Editing a nanobody against holo-[acyl-carrier-protein] synthase

A site that mixes exposed hydrophobic side chains with arginines and acidic residues asks two things of a binder: to cover the nonpolar surface, and to leave each nearby charge with a partner or with access to water. That was the problem posed by a largely helical face of holo-[acyl-carrier-protein] synthase from the Terrabacteria group. All structures here were computed, and every effect on binding was judged from a prediction of the interface, not measured.

Target sequence: MIKGIGLDIVEINRLAHVLSRQPRLPERILTLNEQDIFHALSEKRQLEFLAGRFAAKEAFAKAYGTGIGRHLSFHDIEIQKDEHGKPFIKSEKTKDDQVHVSITHTKEYAAAQVLIERLSS

Starting nanobody: EVQLVESGGGVVQPGGSLRLSCAASGFTFEDYQMYWYRQAAGIERELIASIRTDGIPEYVDSVKGRFTISRDNSENTMYLQMNSLRAEDTGLYYCAAFNYIGGKFRLYWGQGTLVTVSS

A model of the two together, with the target as the first chain:
Amino acid sequence: MIKGIGLDIVEINRLAHVLSRQPRLPERILTLNEQDIFHALSEKRQLEFLAGRFAAKEAFAKAYGTGIGRHLSFHDIEIQKDEHGKPFIKSEKTKDDQVHVSITHTKEYAAAQVLIERLSS
Amino acid sequence: EVQLVESGGGVVQPGGSLRLSCAASGFTFEDYQMYWYRQAAGIERELIASIRTDGIPEYVDSVKGRFTISRDNSENTMYLQMNSLRAEDTGLYYCAAFNYIGGKFRLYWGQGTLVTVSS
């Protein structure tokens, strides 16, 4: 049974402008593991990475139903990759659920979709 | 009007203790993740500790075990208890408040309180 669906589209330039005013924004959005990956990337790839992770976490928050805030932090949500390079979400907030994520980029946008479904027995 | 006001800074000897406070007004304090940063002369402002809305703290290694961050949502105040102070802890200590609600990033800074650790 589907518990929630979330979709988010991010203008990369808008995020770039926020980042220019708040250079520590990656520390606030990314988990420590994600920050390690981020810092190993070129500046152009860093912006794409941040936009994709931000879109995915927003989509997760919409699927979860609370949005980012008191009940769900950016750091509660970590995007990892499996052995085939497929992204998946690790979060204690959905430890009893099946969570699916897809992330895509264009030159101007990052987008992500998240589906949360109840584990069935 | 948003305000973050640090207090409790001063001059202490190495090994001494100080307790900093960050009093907040003009926003819903419990909806913000709170941070302590410090800035030594000639160095960029660095994160030293943070505390989430749910009270989970995080520390950089150089202060872990010596500093304790806490928050009191009923008093709209964040604290930093600093023990076993060292000369390298000297600097301006800033509090910051961050959230992301309704599609908008909000970041507020305090003015800083000076901590000097000298023999």

Residues are numbered sequentially along each chain, not by an antibody convention. In the starting model, the nanobody's CDR3 laid Tyr100 and Phe105 on hydrophobic surface, CDR1 and the framework met target Arg24, Arg28 and Arg70, and CDR2 reached target Asp76. Each mutant was made from, and compared with, the current lead, initially this starting design.

The first mutant had isoleucine in place of Leu107, a CDR3 residue resting against target Gln22. The edit was predicted to be tolerated, with no real change, and was not kept. Isoleucine met the same glutamine, so moving the side chain's branch point apparently offered nothing new.

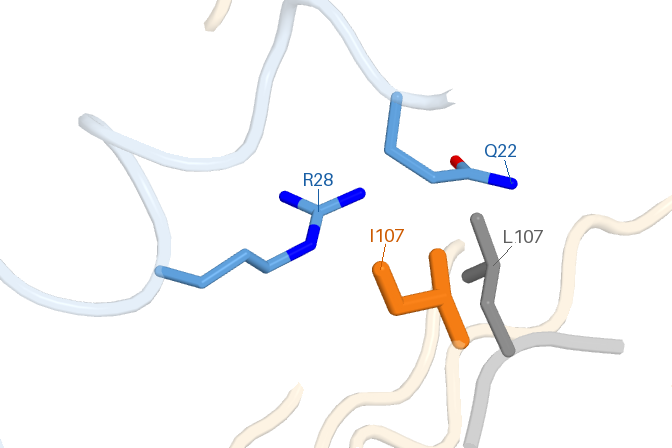
Isoleucine (new, orange) in place of Leu107 (old, gray), with target Gln22 and Arg28 in blue. Each close-up shows one of several predicted models, with close polar atoms joined by dashes; only those that persist from model to model count as bonds in the text.

Next came aspartate in place of Tyr35, which lay against target Arg28 from CDR1. This was predicted to diminish binding sharply, and the nanobody could no longer be placed reliably. An acid might seem a natural partner for arginine, but it probably could not replace the broad surface of a ring.

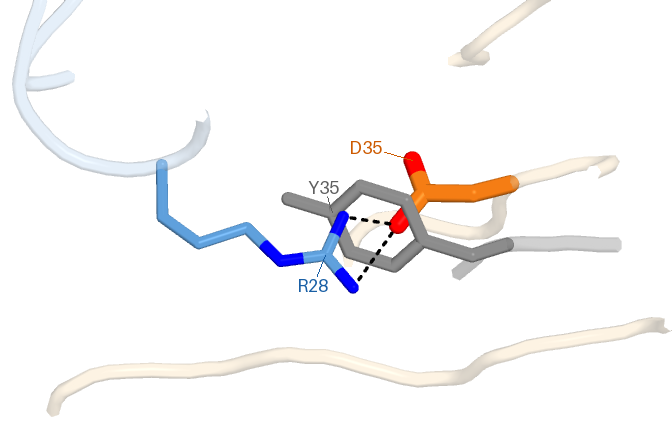
Aspartate in place of Tyr35, with target Arg28.

In CDR2, phenylalanine was tried in place of the nanobody's Glu58, which only grazed target Leu32. The edit was predicted to be severely damaging. No trustworthy arrangement of the complex emerged, and the faint original contact did not explain so large an effect.

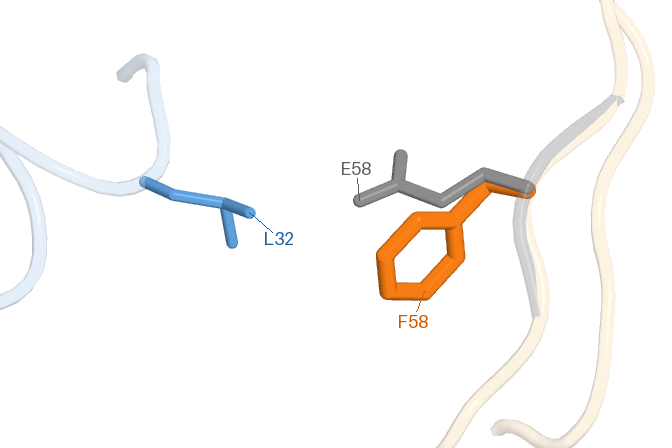
Phenylalanine in place of nanobody Glu58, overlaid on the current lead's pose, with target Leu32.

Another mutant carried glutamine in place of Phe98, a CDR3 ring that leaned on target Arg28. Predicted binding fell steeply. The model gave no dependable contacts to inspect, but a flexible polar amide was plausibly a poor substitute for a flat hydrophobic face.

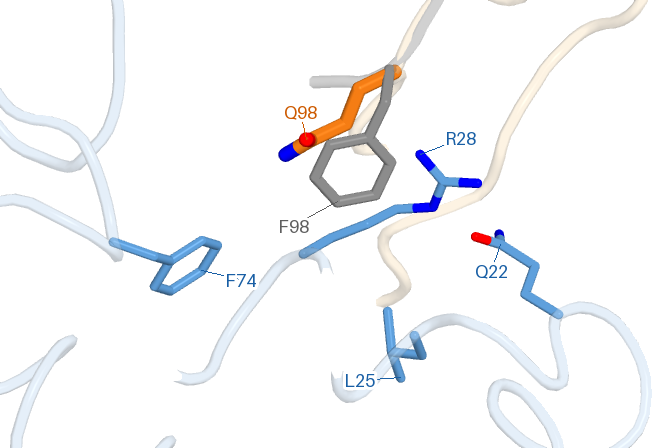
Glutamine in place of Phe98, overlaid on the current lead's pose, with target Gln22, Leu25, Arg28 and Phe74.

Glutamine was also put in place of Tyr35, the CDR1 ring beside target Arg28. This was predicted to be highly damaging, and left the docking uncertain. Since a neutral amide fared as poorly as aspartate, loss of the ring seemed a better explanation than charge.

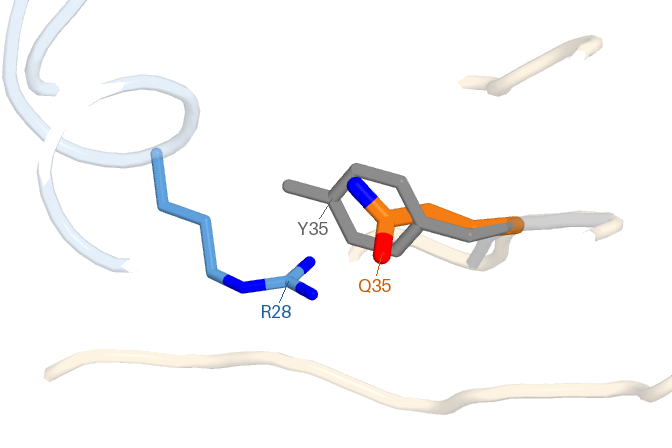
Glutamine in place of Tyr35, superposed on the current lead's pose, with target Arg28.

Methionine then went in place of Phe105, which sat among target Leu15, Val18, Leu25, Ile29 and Phe54. The edit was predicted to diminish binding, and the complex was not modelled with confidence. Methionine is also hydrophobic, but its slender, flexible chain may have filled this patch less well than a rigid ring.

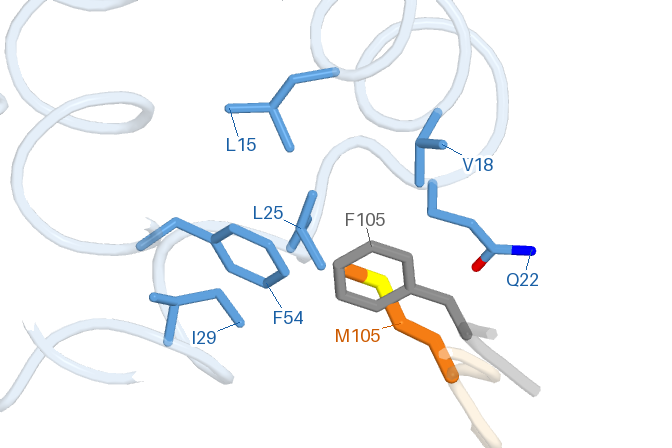
Methionine in place of Phe105, with target Leu15, Val18, Leu25, Ile29 and Phe54.

The following mutant had tyrosine in place of Thr53, a CDR2 residue in marginal contact with target Gly69 and Arg70. Predicted binding was essentially unchanged, and the current lead stayed. Tyrosine made fuller contact with both residues, which suggested that simply covering more of this loop was worth little.

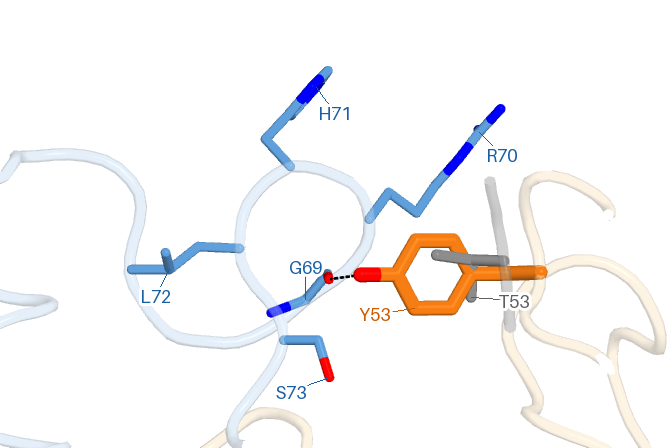
Tyrosine in place of Thr53, with the target stretch from Gly69 to Ser73.

One position earlier, aspartate was tried in place of Arg52, which formed a salt bridge with target Asp76. The reversal was predicted to be damaging. It brought the new carboxylate close to Asp76, and the likely repulsion seemed to outweigh a salt bridge gained between nanobody Asp54 and target Lys93.

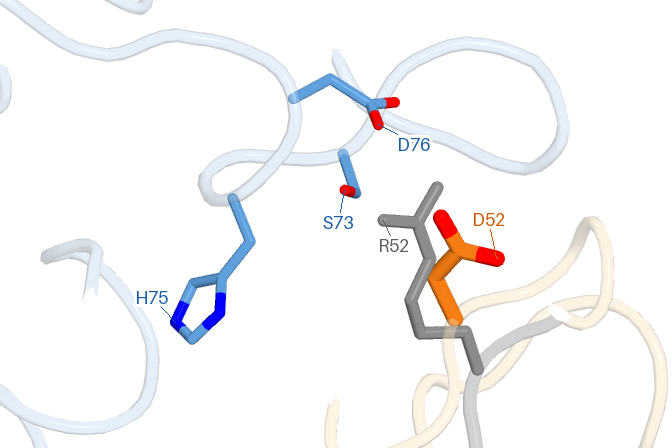
Aspartate in place of Arg52, with target Ser73, His75 and Asp76.

Glutamate in place of Phe98 put an acid where the ring had met target Arg28. Binding was predicted to diminish greatly, with no credible placement of the nanobody. As with glutamine, the missing hydrophobic ring was the probable cause, and opposite charge did not appear to compensate.

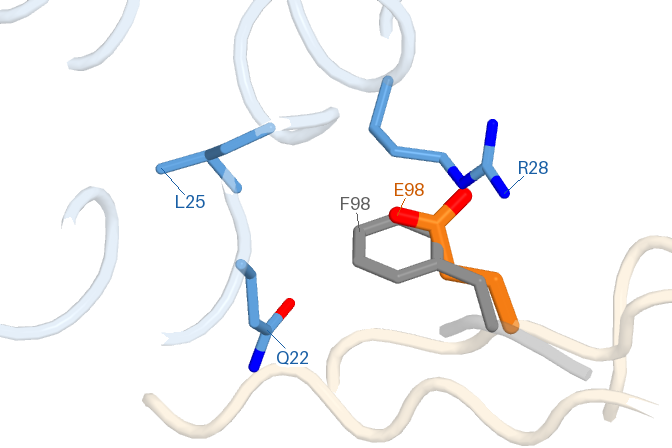
Glutamate in place of Phe98, with target Gln22, Leu25 and Arg28.

In CDR1, arginine went in place of Asp31, a salt-bridge partner of target Arg70. The prediction was of severe damage. The binding geometry became uncertain, presumably because an attraction had been turned into a repulsion between arginines.

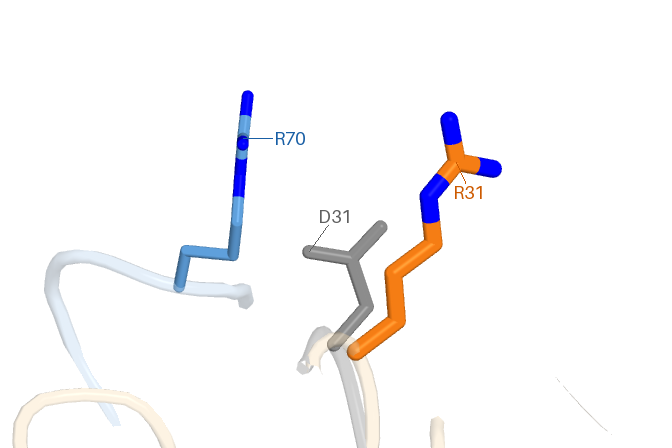
Arginine in place of Asp31, with target Arg70.

Phenylalanine was then tried in place of Leu107, the CDR3 residue against target Gln22. This was predicted to boost binding, and the mutant became the current lead. The ring kept Gln22 and also reached target Val18, Leu25 and Arg28. Nanobody Phe105 lost touch with target Ile29, and nanobody Asp54 came near the like charge of target Asp76, but those costs were apparently repaid by covering surface that neither leucine nor isoleucine had spanned.

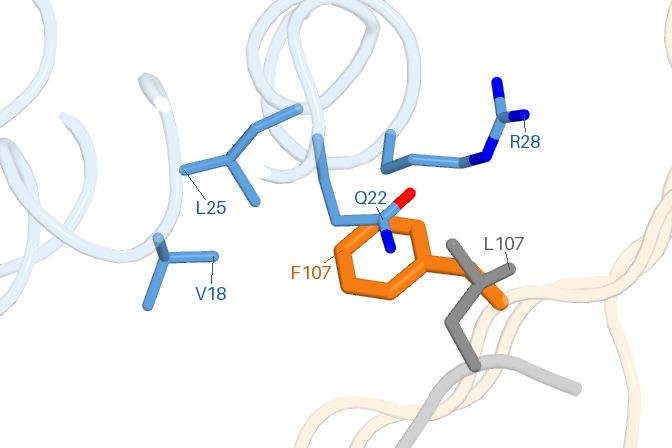
Phenylalanine in place of Leu107, with target Val18, Gln22, Leu25 and Arg28.

On that background came serine in place of Phe98, which now touched target Phe74 as well as Arg28. The edit was predicted to be very damaging. The nanobody adopted a different pose, with serine hydrogen-bonded to target His39, suggesting that the ring had helped to hold the original orientation.

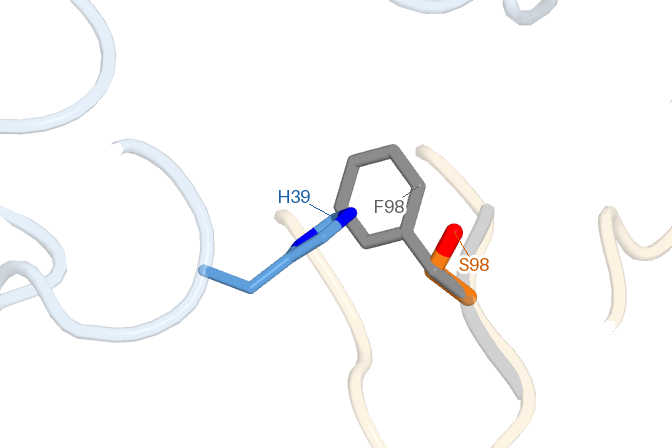
Serine in place of Phe98, with target His39 and the earlier binder overlaid on the new pose.

The next mutant had asparagine in place of Arg52, which lay along target His75 and Asp76 and paired with the latter's charge. It was predicted to be strongly advantageous and took over as the current lead. Asparagine hydrogen-bonded to Asp76, nanobody Gln33 gained packing and a hydrogen bond with target His75, and nanobody Thr53 settled against target Arg70. The short neutral amide probably let its neighbours approach while still satisfying Asp76, which the similarly sized aspartate would have repelled.

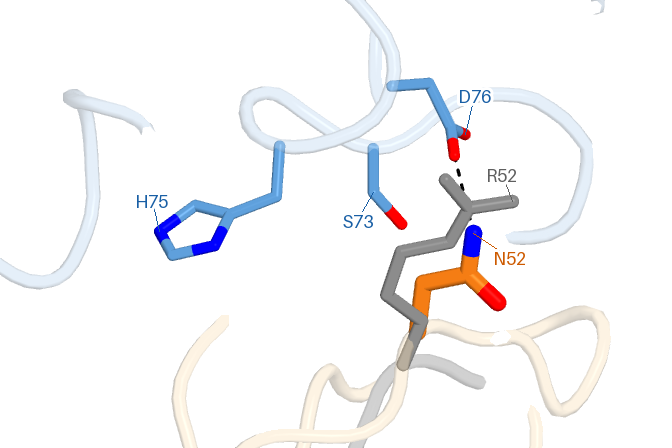
Asparagine in place of Arg52, with target Ser73, His75 and Asp76.

Glutamine followed in place of Thr53, which by then rested on target Arg70 and hydrogen-bonded to its backbone and to target Ser73. A boost in binding was predicted, and this edit too was carried forward. Glutamine stayed against Arg70 and bonded to the backbone of target Gly69. Nanobody Gln33 moved its hydrogen bond from target His75 to Ser73, nanobody Tyr35 took up His75, and nanobody Asp54 no longer crowded target Asp76. The benefit may have come from this whole rearrangement, including the eased repulsion.

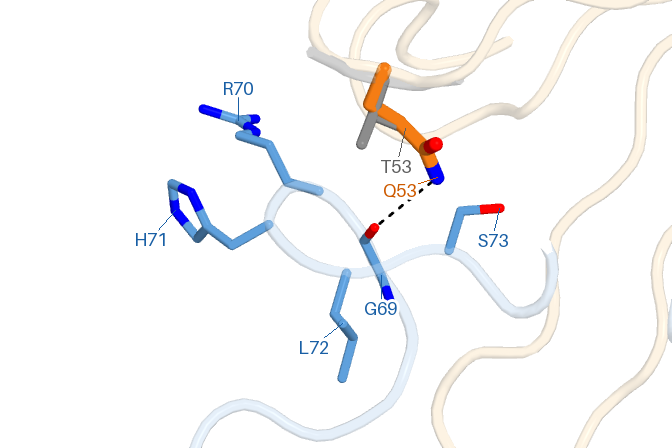
Glutamine in place of Thr53, with the target stretch from Gly69 to Ser73.

Alanine was put in place of Tyr35, now both lying against target Arg28 and hydrogen-bonded to target His75. This was predicted to diminish binding drastically. Alanine scarcely reached Arg28, and nanobody Tyr37 lost its packing there too. Nanobody Gln33 bonded to Arg28 instead of target Ser73, and the salt bridge from nanobody Glu30 to target Arg70 disappeared. The tyrosine seemed to support contacts well beyond its own.

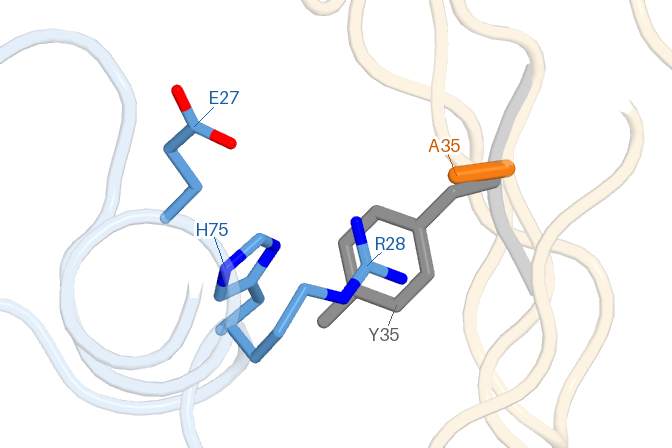
Alanine in place of Tyr35, with target Glu27, Arg28 and His75.

Phenylalanine in place of Tyr35 retained the ring that met target Arg28 and removed the hydroxyl that bonded to target His75. The edit was predicted to be tolerated, without gain, so tyrosine stayed. The ring still covered Arg28, and nanobody Gln33 switched from target Ser73 back to His75. Set beside aspartate, glutamine and alanine, this pointed to the ring as the important part.

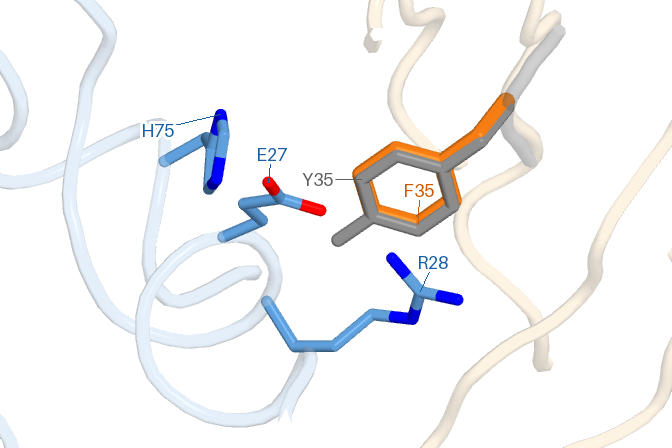
Phenylalanine in place of Tyr35, with target Glu27, Arg28 and His75.

Leucine in place of Phe107 restored the starting residue where the ring touched target Val18, Gln22, Leu25 and Arg28. A large loss of binding was predicted. Leucine held only Arg28, and hydrogen bonds vanished between nanobody Tyr35 and target His75 and between the nanobody's Gly103 backbone and target Arg14. The larger side chain probably helped to seat the surrounding interface.

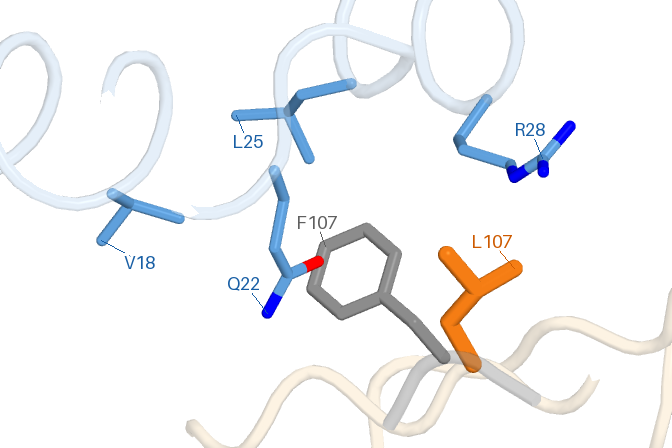
Leucine in place of Phe107, with target Val18, Gln22, Leu25 and Arg28.

Elsewhere in CDR3, asparagine went in place of Ile101, which touched target Gly69. The effect on binding was predicted to be neutral, and the current lead was retained. Asparagine made no persistent contact with the target, implying that the isoleucine's contact had contributed little.

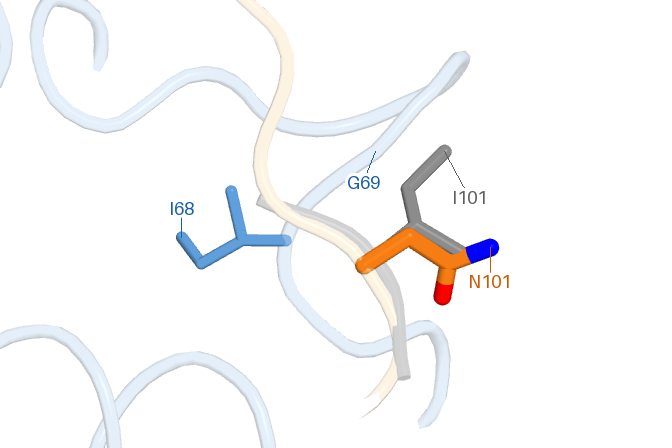
Asparagine in place of Ile101, with target Ile68 and Gly69.

Tryptophan in place of Phe98 enlarged the ring lying against target Arg28 and Phe74. This was predicted to be heavily damaging. Tryptophan kept both contacts and added a hydrogen bond to target Gln22, but nanobody Gln33 lost its hold on target Ser73 and His75, and nanobody Tyr35 lost its bond to His75. The extra bulk likely displaced these neighbours, so the position seemed to depend on size as well as aromatic character.

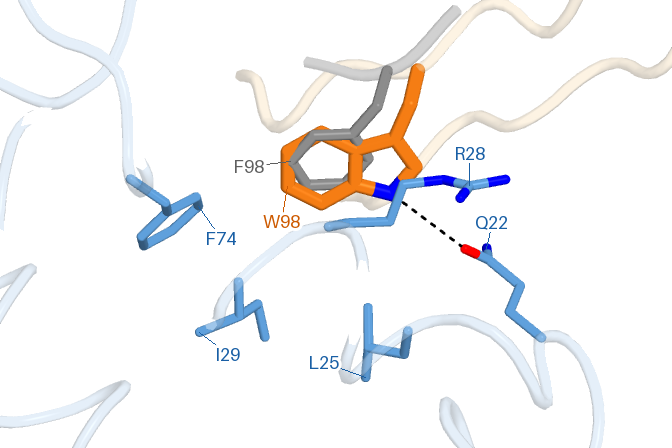
Tryptophan in place of Phe98, with target Gln22, Leu25, Arg28, Ile29 and Phe74.

The best design overall carried asparagine in place of Arg52, glutamine in place of Thr53 and phenylalanine in place of Leu107. Its interface was modelled with confidence, and it was predicted to bind far better than the start.

Final nanobody: EVQLVESGGGVVQPGGSLRLSCAASGFTFEDYQMYWYRQAAGIERELIASINQDGIPEYVDSVKGRFTISRDNSENTMYLQMNSLRAEDTGLYYCAAFNYIGGKFRFYWGQGTLVTVSS

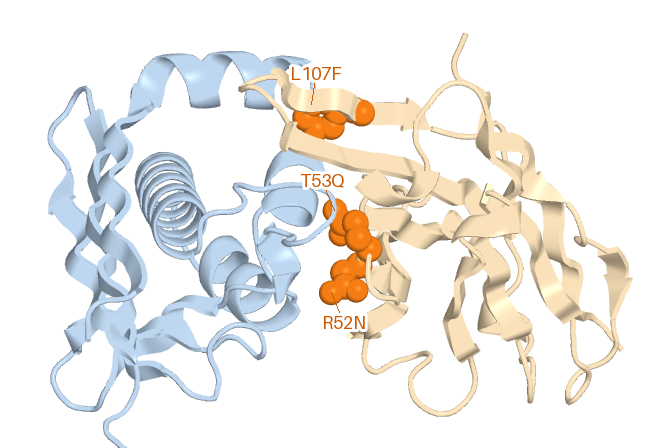
The whole final complex, with the target pale blue, the nanobody pale orange and the side chains that differ from the start as orange spheres.

Taken together, the predictions favored a binder that met this target's hydrophobic surface and Arg28 with well-fitted aromatic rings. That meant phenylalanine at nanobody positions 105 and 107 over target Val18 and Leu25, phenylalanine at 98 against target Arg28 and Phe74, and either tyrosine or phenylalanine at 35. Nanobody Tyr37 and Tyr100 also made extensive modelled contacts, though neither was edited.

Along the polar side, the predictions favored aspartate at nanobody position 31 facing target Arg70, a short neutral amide at 52 facing target Asp76, and glutamine at 53 reaching the target loop's backbone, while position 101 appeared more forgiving. They disfavored like charges beside target Arg70 or Asp76, aliphatic replacements at nanobody positions 105 and 107, tryptophan at 98 and phenylalanine at 58. Most consistently, they argued against trading the rings around target Arg28 for small or polar side chains, even those of complementary charge.